User: A binder has to pay for stripping water from a surface that mixes greasy side chains, backbone hydrogen-bonding groups and charged loops. How does a nanobody manage that at such a site on the cyanophage baseplate Pam3 plug gp18 domain-containing protein from Enterobacterales?

Target: MQFNEIPLSPDNQQFRVLLGDTTYTLRIIWRDAAGWIMDVMDSGGAALLSGVPLLTGVNLLRQYPQLGIDGALVVATDKGAPDEPTKTNLGTYSHLIFVQE

Starting nanobody: QWQLVESGGGLVQAGGSLRLSCTASGRDFDDRVLGWYRQTAGNEREWVAYIINERVAFYADSVKGRFTISRDNAKNTVYLQMNSLKPEDTAVYYCAAHKLRRLTPTGKKPSPSWGQGTPVTVSS

Computed backbone of the complex, before any changes:
Amino acid sequence: MQFNEIPLSPDNQQFRVLLGDTTYTLRIIWRDAAGWIMDVMDSGGAALLSGVPLLTGVNLLRQYPQLGIDGALVVATDKGAPDEPTKTNLGTYSHLIFVQE
Amino acid sequence: QWQLVESGGGLVQAGGSLRLSCTASGRDFDDRVLGWYRQTAGNEREWVAYIINERVAFYADSVKGRFTISRDNAKNTVYLQMNSLKPEDTAVYYCAAHKLRRLTPTGKKPSPSWGQGTPVTVSS
């Protein structure tokens, strides 16, 4: 297995990322009631997956095998940080990680 | 130099429990993703569980609810608590330490650090 961090900041952001052999656009937006929310788009900007909260303990892609993304997206938080990402700790004490077999 | 030493394997009856331990020598244990893998004769090594920090763990579906991975960073040790063991769990169990890297387009595949393995036999 390989474990690769996708660098984030505590800002609303959109960027391209290579996941396996395919480039996607990720959008990460803070929403007051829901926390950090991830959307996944193809390279042309078409929505593939919307409204995924960045939560620990799950593969964020588990219910979407039809997307063909060869790996898992998971969230980890550092020792001493809250159990889930906060508005201000994204990318520093909370991390988005791509896991490949 | 990174080295990993597994212990706690052995023979156990179905329904029983074992606890595997793996102690690392080396720096930056806290920065590693620790994993347990298993291998049966003639098959590829398969992932069992991994733990990113002291509290974020994931499990293969075949062991979910029966196995628990944990780590003690102060002792440079990762554990696998195996409960409700089945004959299908019979394998050589390996621990591994993986670097957590920044995602890049290079495609370079780093090798994890591996232990020597500890055999587990579950009899019916």

Model: It needs to cover nonpolar groups and find partners for the polar ones it buries. All structures and binding effects here are predicted, not measured. Numbering runs sequentially along each chain, with no antibody scheme, and residues are the nanobody's unless marked as the target's. Each variant is compared with the baseline, the best design so far.

User: Would Y50S be worth keeping for binding?

Model: Y50, in CDR2, rests against target M1, F3 and V99. No, predicted binding declines sharply with the edit. The variant has no reliable bound structure, but serine is probably too small and polar to cover this hydrophobic patch.

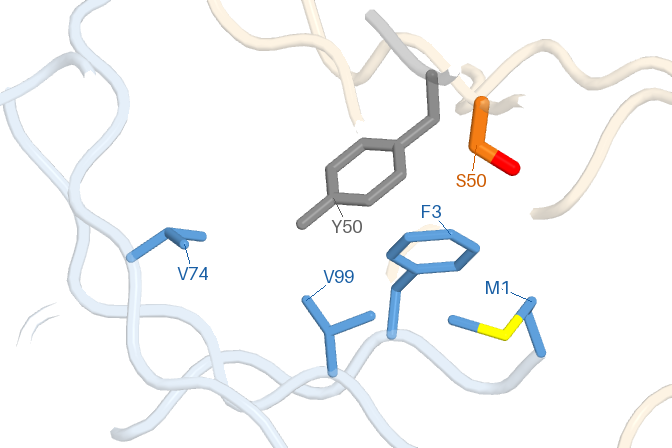
Y50S near target M1, F3, V74 and V99, with the old side chain gray, the new one orange and target residues blue. Throughout, dashed lines are the polar contacts of just the one model drawn; only those that persist from model to model count as bonds in the text.

User: Would Y50R+L100G bind better or worse than the baseline?

Model: Y50 covers that patch, while L100 in CDR3 touches target F3, N4, E5 and I97. The variant is predicted to bind far worse, and its placement is again uncertain. Putting a charge on a nonpolar surface and deleting the leucine side chain could both hurt.

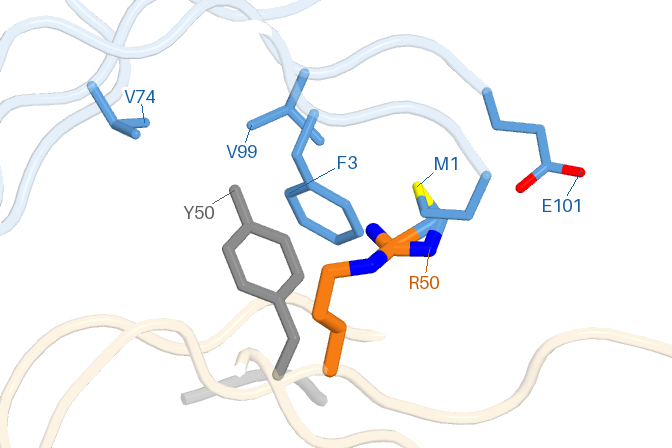
Y50R beside target M1, F3, V74, V99 and E101.

User: Explain briefly how I52Y changes binding.

Model: I52, in CDR2, lies against target A76 and I97. The edit erodes predicted binding. Tyrosine reaches the same residues, so the contacts don't explain the loss, though its longer ring may fit less comfortably.

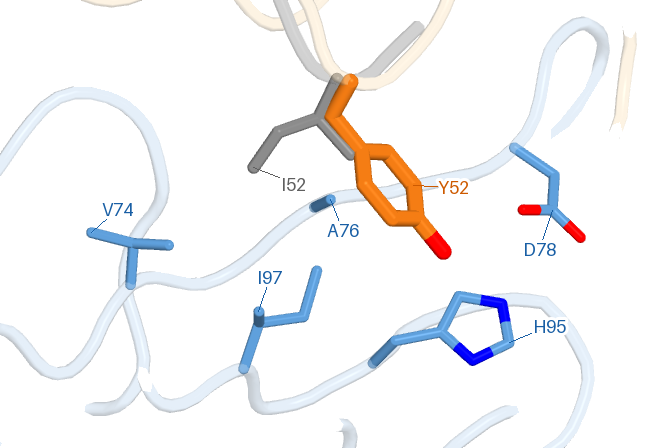
I52Y among target V74, A76, D78, H95 and I97.

User: True or false: K109R strengthens binding.

Model: K109, in CDR3, leans on target Q2. False; modelled binding is essentially unchanged. Arginine keeps that contact and adds a hydrogen bond to target Q100, which may be worth little more than the bonds to water it replaces. The starting design remains the baseline.

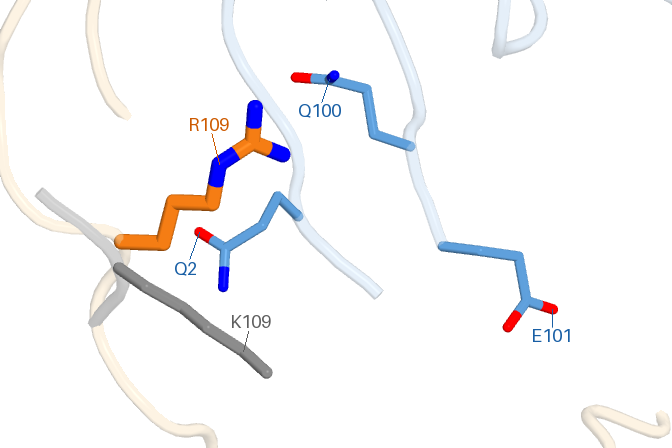
K109R with target Q2, Q100 and E101.

User: I only have budget for variants that improve binding. Does F58M qualify?

Model: F58, in CDR2, contacts target G57, V58 and V74. The edit qualifies; predicted binding goes up, and F58M enters the baseline. Methionine keeps target G57 and V58 and trades V74 for N59. Its flexible chain may follow this loop better than a rigid ring does.

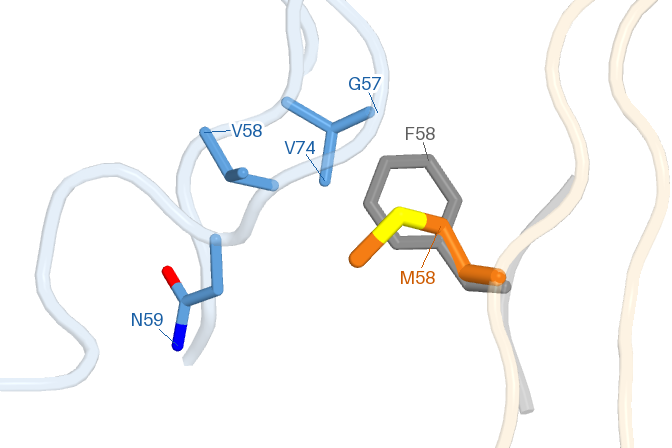
F58M against target G57, V58, N59 and V74.

User: If L100Y were adopted, would it be worth keeping?

Model: In this baseline, L100 touches target F3, N4 and I97. No, binding is expected to decline. Tyrosine retains target F3 and I97 but loses N4, suggesting that a flat ring suits the space less well than a branched chain.

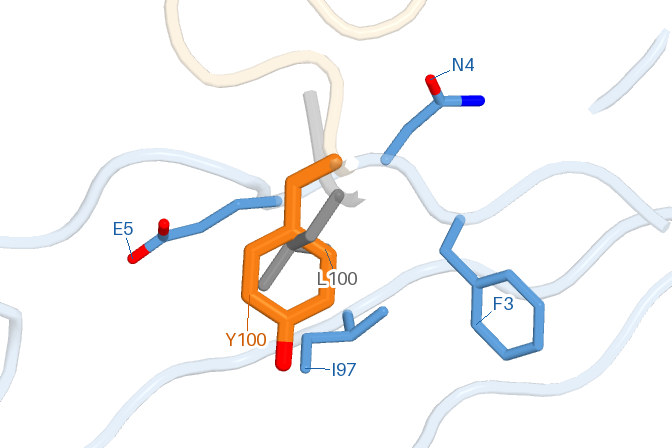
L100Y near target F3, N4, E5 and I97.

User: Would M58F+S111I bind better or worse?

Model: M58 lies along target G57, V58 and N59, while S111 in CDR3 has no lasting contact. The prediction is worse than the baseline. Phenylalanine swaps target N59 back for V74, I111 finds no steady partner, and the nanobody's V56 loses contact with target T56. Undoing the helpful methionine is the likeliest cause, although S111I may contribute.

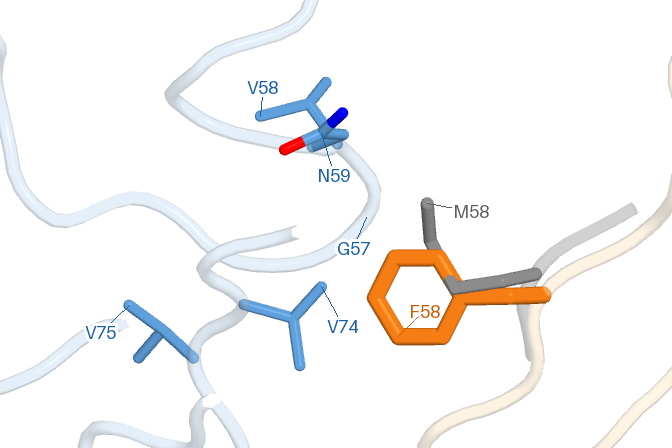
M58F with target G57, V58, N59, V74 and V75.

User: What does R101Q do to binding?

Model: R101, in CDR3, pairs its backbone with those of target F3 and E5. The edit boosts predicted binding and joins F58M in the baseline. Glutamine preserves the pairing and adds a backbone hydrogen bond to target N4. Perhaps a shorter, neutral side chain lets the main chain settle better along the target strand.

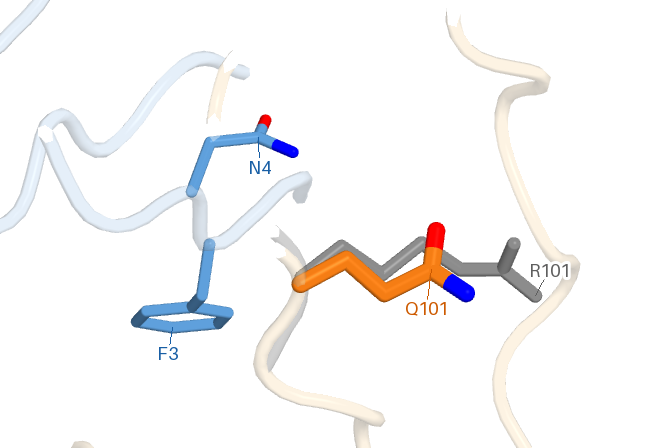
R101Q beside target F3 and N4.

User: True or false: E54Y+R55Y strengthens binding.

Model: Both sit in CDR2. E54 forms a salt bridge with target K79. R55 forms one with target D83, and hydrogen-bonds to target T77 and the backbones of D78 and A81. False; computed binding gets weaker. Y54 merely rests on target K79, and Y55 holds no steady contact. The rings apparently cannot replace this polar network, though each edit's share is unknown.

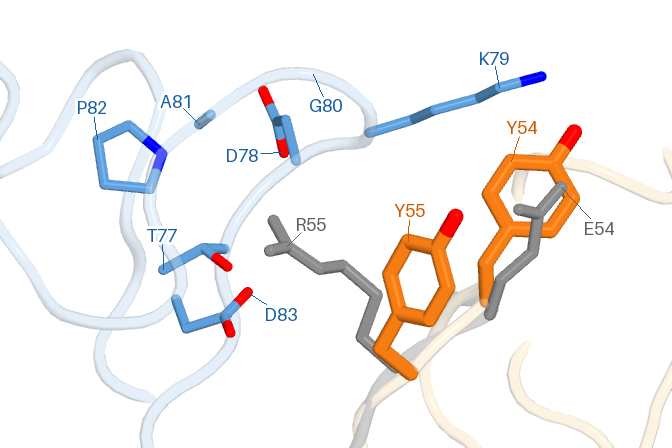
E54Y+R55Y by the target stretch from T77 to D83.

User: Does L100F+L103F earn a place in my budget?

Model: L100 touches target F3, N4 and I97. L103, also in CDR3, touches target N4 and I6 and pairs with the backbone of target E5. The variant doesn't qualify; predicted binding drops steeply. F100 loses target N4, F103 only grazes target E5 and P7, and R102 comes away from target P7. The added bulk may lift CDR3 enough to break the backbone pairing at 103.

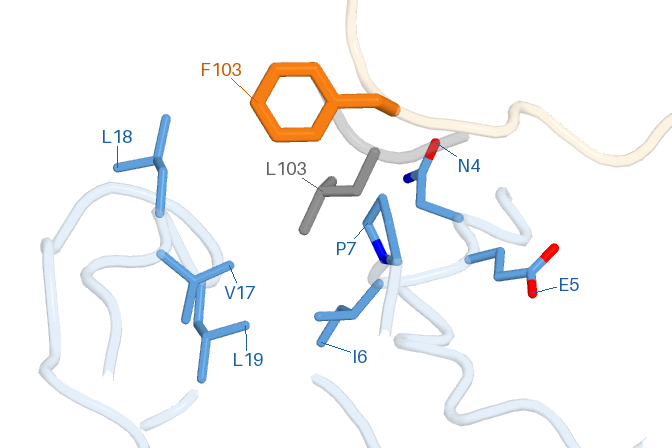
L103F near target N4, E5, I6, P7 and V17.

User: Would V33W+Y50F be worth adopting?

Model: V33, in CDR1, meets target F3, which Y50 covers along with target M1 and V99. No, predicted binding declines greatly. F50 keeps those partners and W33 extends to target V74, A76 and I97, but the nanobody sits differently. Tryptophan may force that shift, though the missing hydroxyl could also matter. Reaching more residues need not mean fitting better.

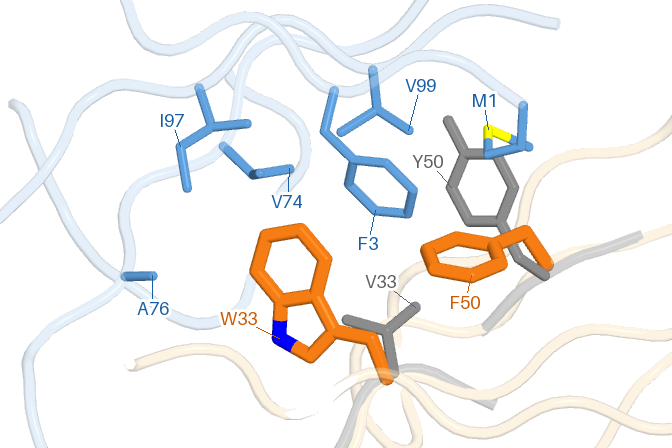
V33W+Y50F with target M1, F3, V74, A76, I97 and V99, the old binder overlaid on the new pose.

User: Would R55G+R102S bind better or worse than the baseline?

Model: R55 engages target T77, D78, A81 and D83, and R102 in CDR3 lies on target P7. Modelled binding is worse. G55 has no stable contact and S102 only brushes the target, although L100 gains target E5. Losing the R55 network plausibly matters, but both edits remove contacts.

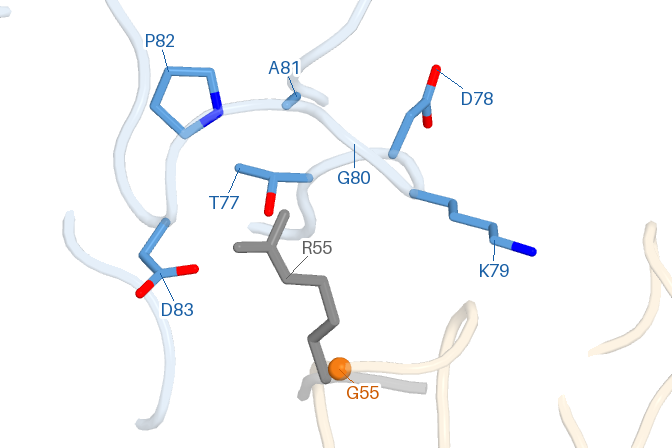
R55G facing target residues T77 through D83.

User: Explain briefly how Y50F+R55I changes binding.

Model: Y50 covers target M1, F3 and V99, while R55 holds the target loop around D83. The pair erodes predicted binding. F50 keeps its neighbours, whereas I55 scarcely reaches target D83. Isoleucine's inability to make side-chain polar bonds is a likely cause, but this doesn't show that Y50F is harmless.

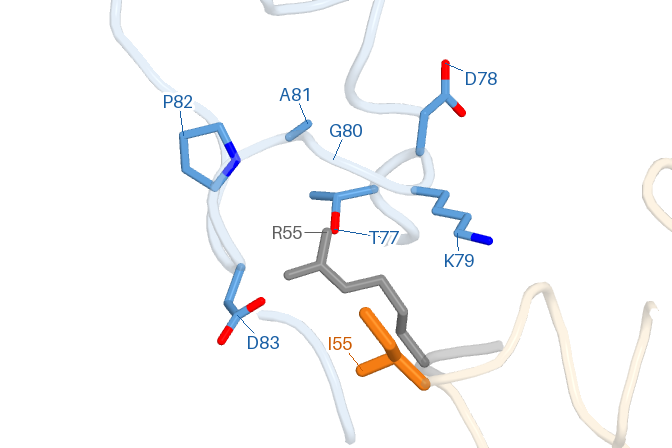
R55I beside the target segment T77 to D83.

User: True or false: R55K strengthens binding.

Model: R55 bonds to target T77, D78 and A81 and pairs with the charge of target D83. False; expected binding is essentially unchanged. Lysine keeps all of these and adds a hydrogen bond to the backbone of target P82. A long, positive hydrogen-bond donor seems to be what counts. The baseline keeps arginine.

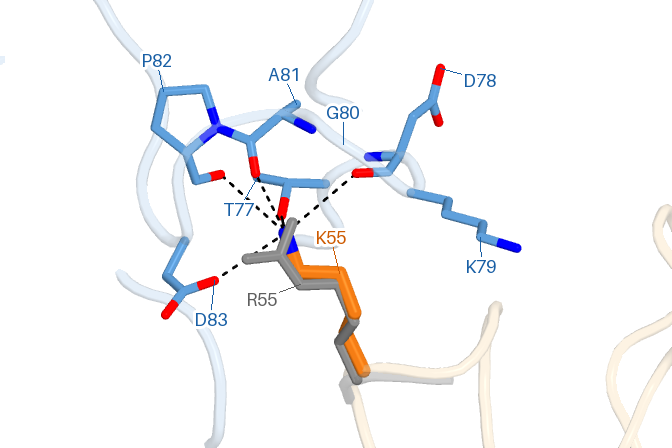
R55K with target T77, D78, A81, P82 and D83.

User: Does Y50L+Q101S qualify for my budget?

Model: Y50 spans target M1, F3 and V99, and the Q101 backbone bonds to target F3, N4 and E5. It doesn't; predicted binding falls a long way. L50 loses target V99, and S101 loses the bond to target N4. I52 also leaves target A76 and I97, and M58 leaves target G57, while framework W47 gains a hydrogen bond to target E101. The pair seems to loosen CDR2 packing broadly.

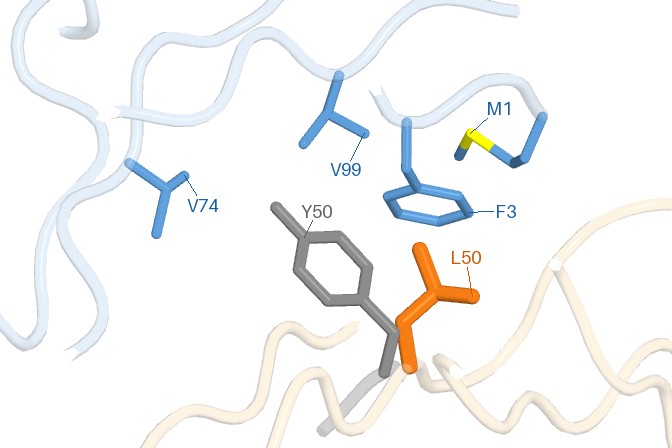
Y50L near target M1, F3, V74 and V99.

User: If G107T+P110V were adopted, would it be worth keeping?

Model: Both are in CDR3, where G107 has no steady partner and the P110 backbone bonds to target Q2. Yes, predicted binding improves, and both edits enter the baseline. T107 just brushes target N4, and V110 keeps the backbone bond. These contacts explain little. Replacing glycine and proline may favor the loop's bound shape, but neither edit can be credited alone.

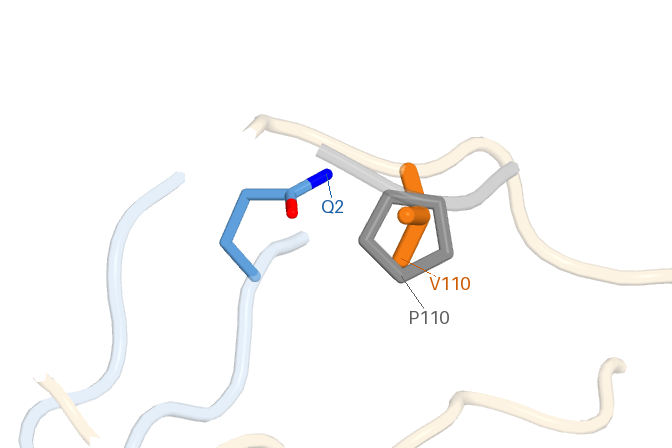
P110V next to target Q2.

User: Would D30S bind better or worse?

Model: D30, in CDR1, makes no sustained contact with the target. Neither; the prediction is about the same, and the baseline stands. Serine makes none either, so the position is probably too remote for the lost charge to matter.

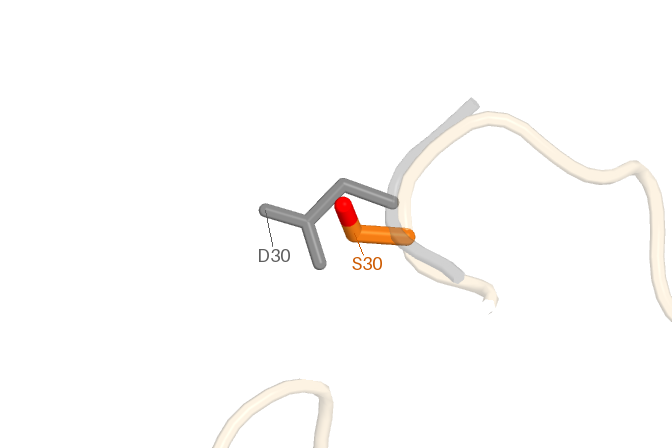
D30S, with no target residue close enough to draw.

User: In short, how does K99R+L103M change binding?

Model: K99, in CDR3, only grazes target F3. L103 now touches target N4, I6 and V17 and pairs with the backbone of target E5. The variant leaves predicted binding as is and isn't carried forward. R99 stays marginal, while M103 keeps the pairing and exchanges target V17 for F98. A flexible nonpolar chain appears able to stand in for leucine.

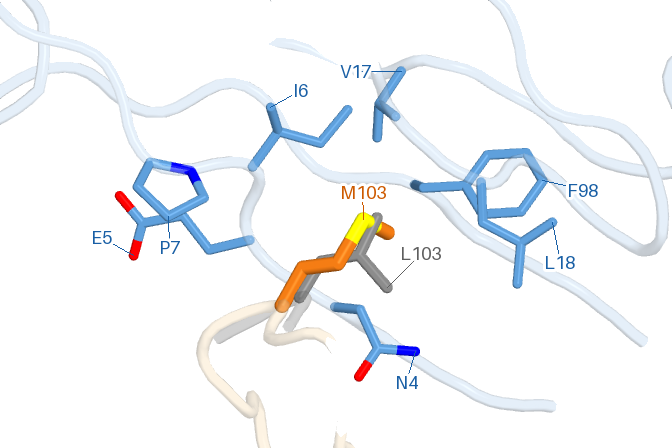
L103M among target N4, E5, I6, V17 and F98.

User: True or false: R55K strengthens binding on the current baseline.

Model: R55 still bonds to target T77, D78 and A81 and forms its salt bridge with target D83. False; computed binding again hardly moves. Lysine reproduces those interactions, which presumably makes the two interchangeable here. Arginine stays.

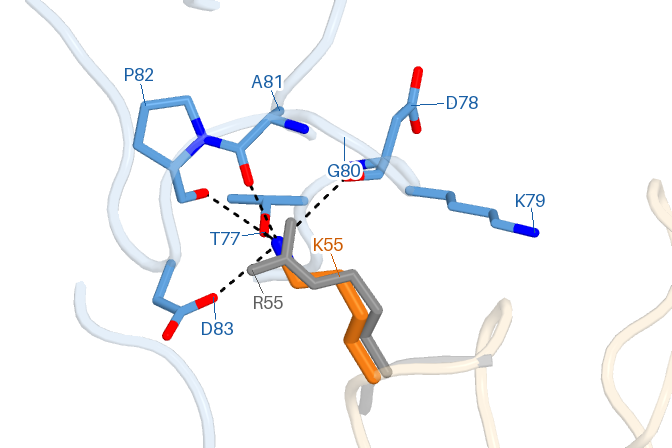
R55K alongside target residues T77 through D83.

User: Which design ranks highest overall?

Model: The one carrying F58M+R101Q+G107T+P110V. It is predicted to bind far better than the start, with a confidently modelled interface.

Its sequence: QWQLVESGGGLVQAGGSLRLSCTASGRDFDDRVLGWYRQTAGNEREWVAYIINERVAMYADSVKGRFTISRDNAKNTVYLQMNSLKPEDTAVYYCAAHKLQRLTPTTKKVSPSWGQGTPVTVSS

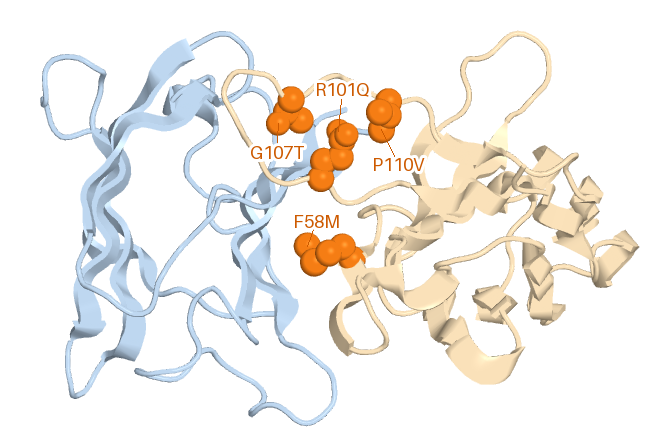
The whole final complex, with the target pale blue, the binder pale orange and side chains that differ from the start as orange spheres.

User: What does this target want from a binder?

Model: The predictions favor closely fitted cover for target M1, F3, A76, I97 and V99, supplied by V33, Y50, I52, H98 and L100, with framework Y37 and W47 also on target M1. They prefer tyrosine at 50, branched aliphatic chains at 52 and 100, and methionine over phenylalanine at 58.

They also favor a CDR3 that pairs its backbone with target F3 and E5, with glutamine over arginine at 101 and leucine or methionine at 103. T107 and V110 are favored as a pair. In CDR2, arginine or lysine at 55 suits the backbone groups and acidic D83 of the target loop, while E54 complements target K79.

The predictions argue against serine at 50, tyrosine at 52 or 100, and combinations that strip the charge from 55 or bring large rings to 33 or 103. Extra bulk or an extra hydrogen bond is not enough by itself to improve modelled binding.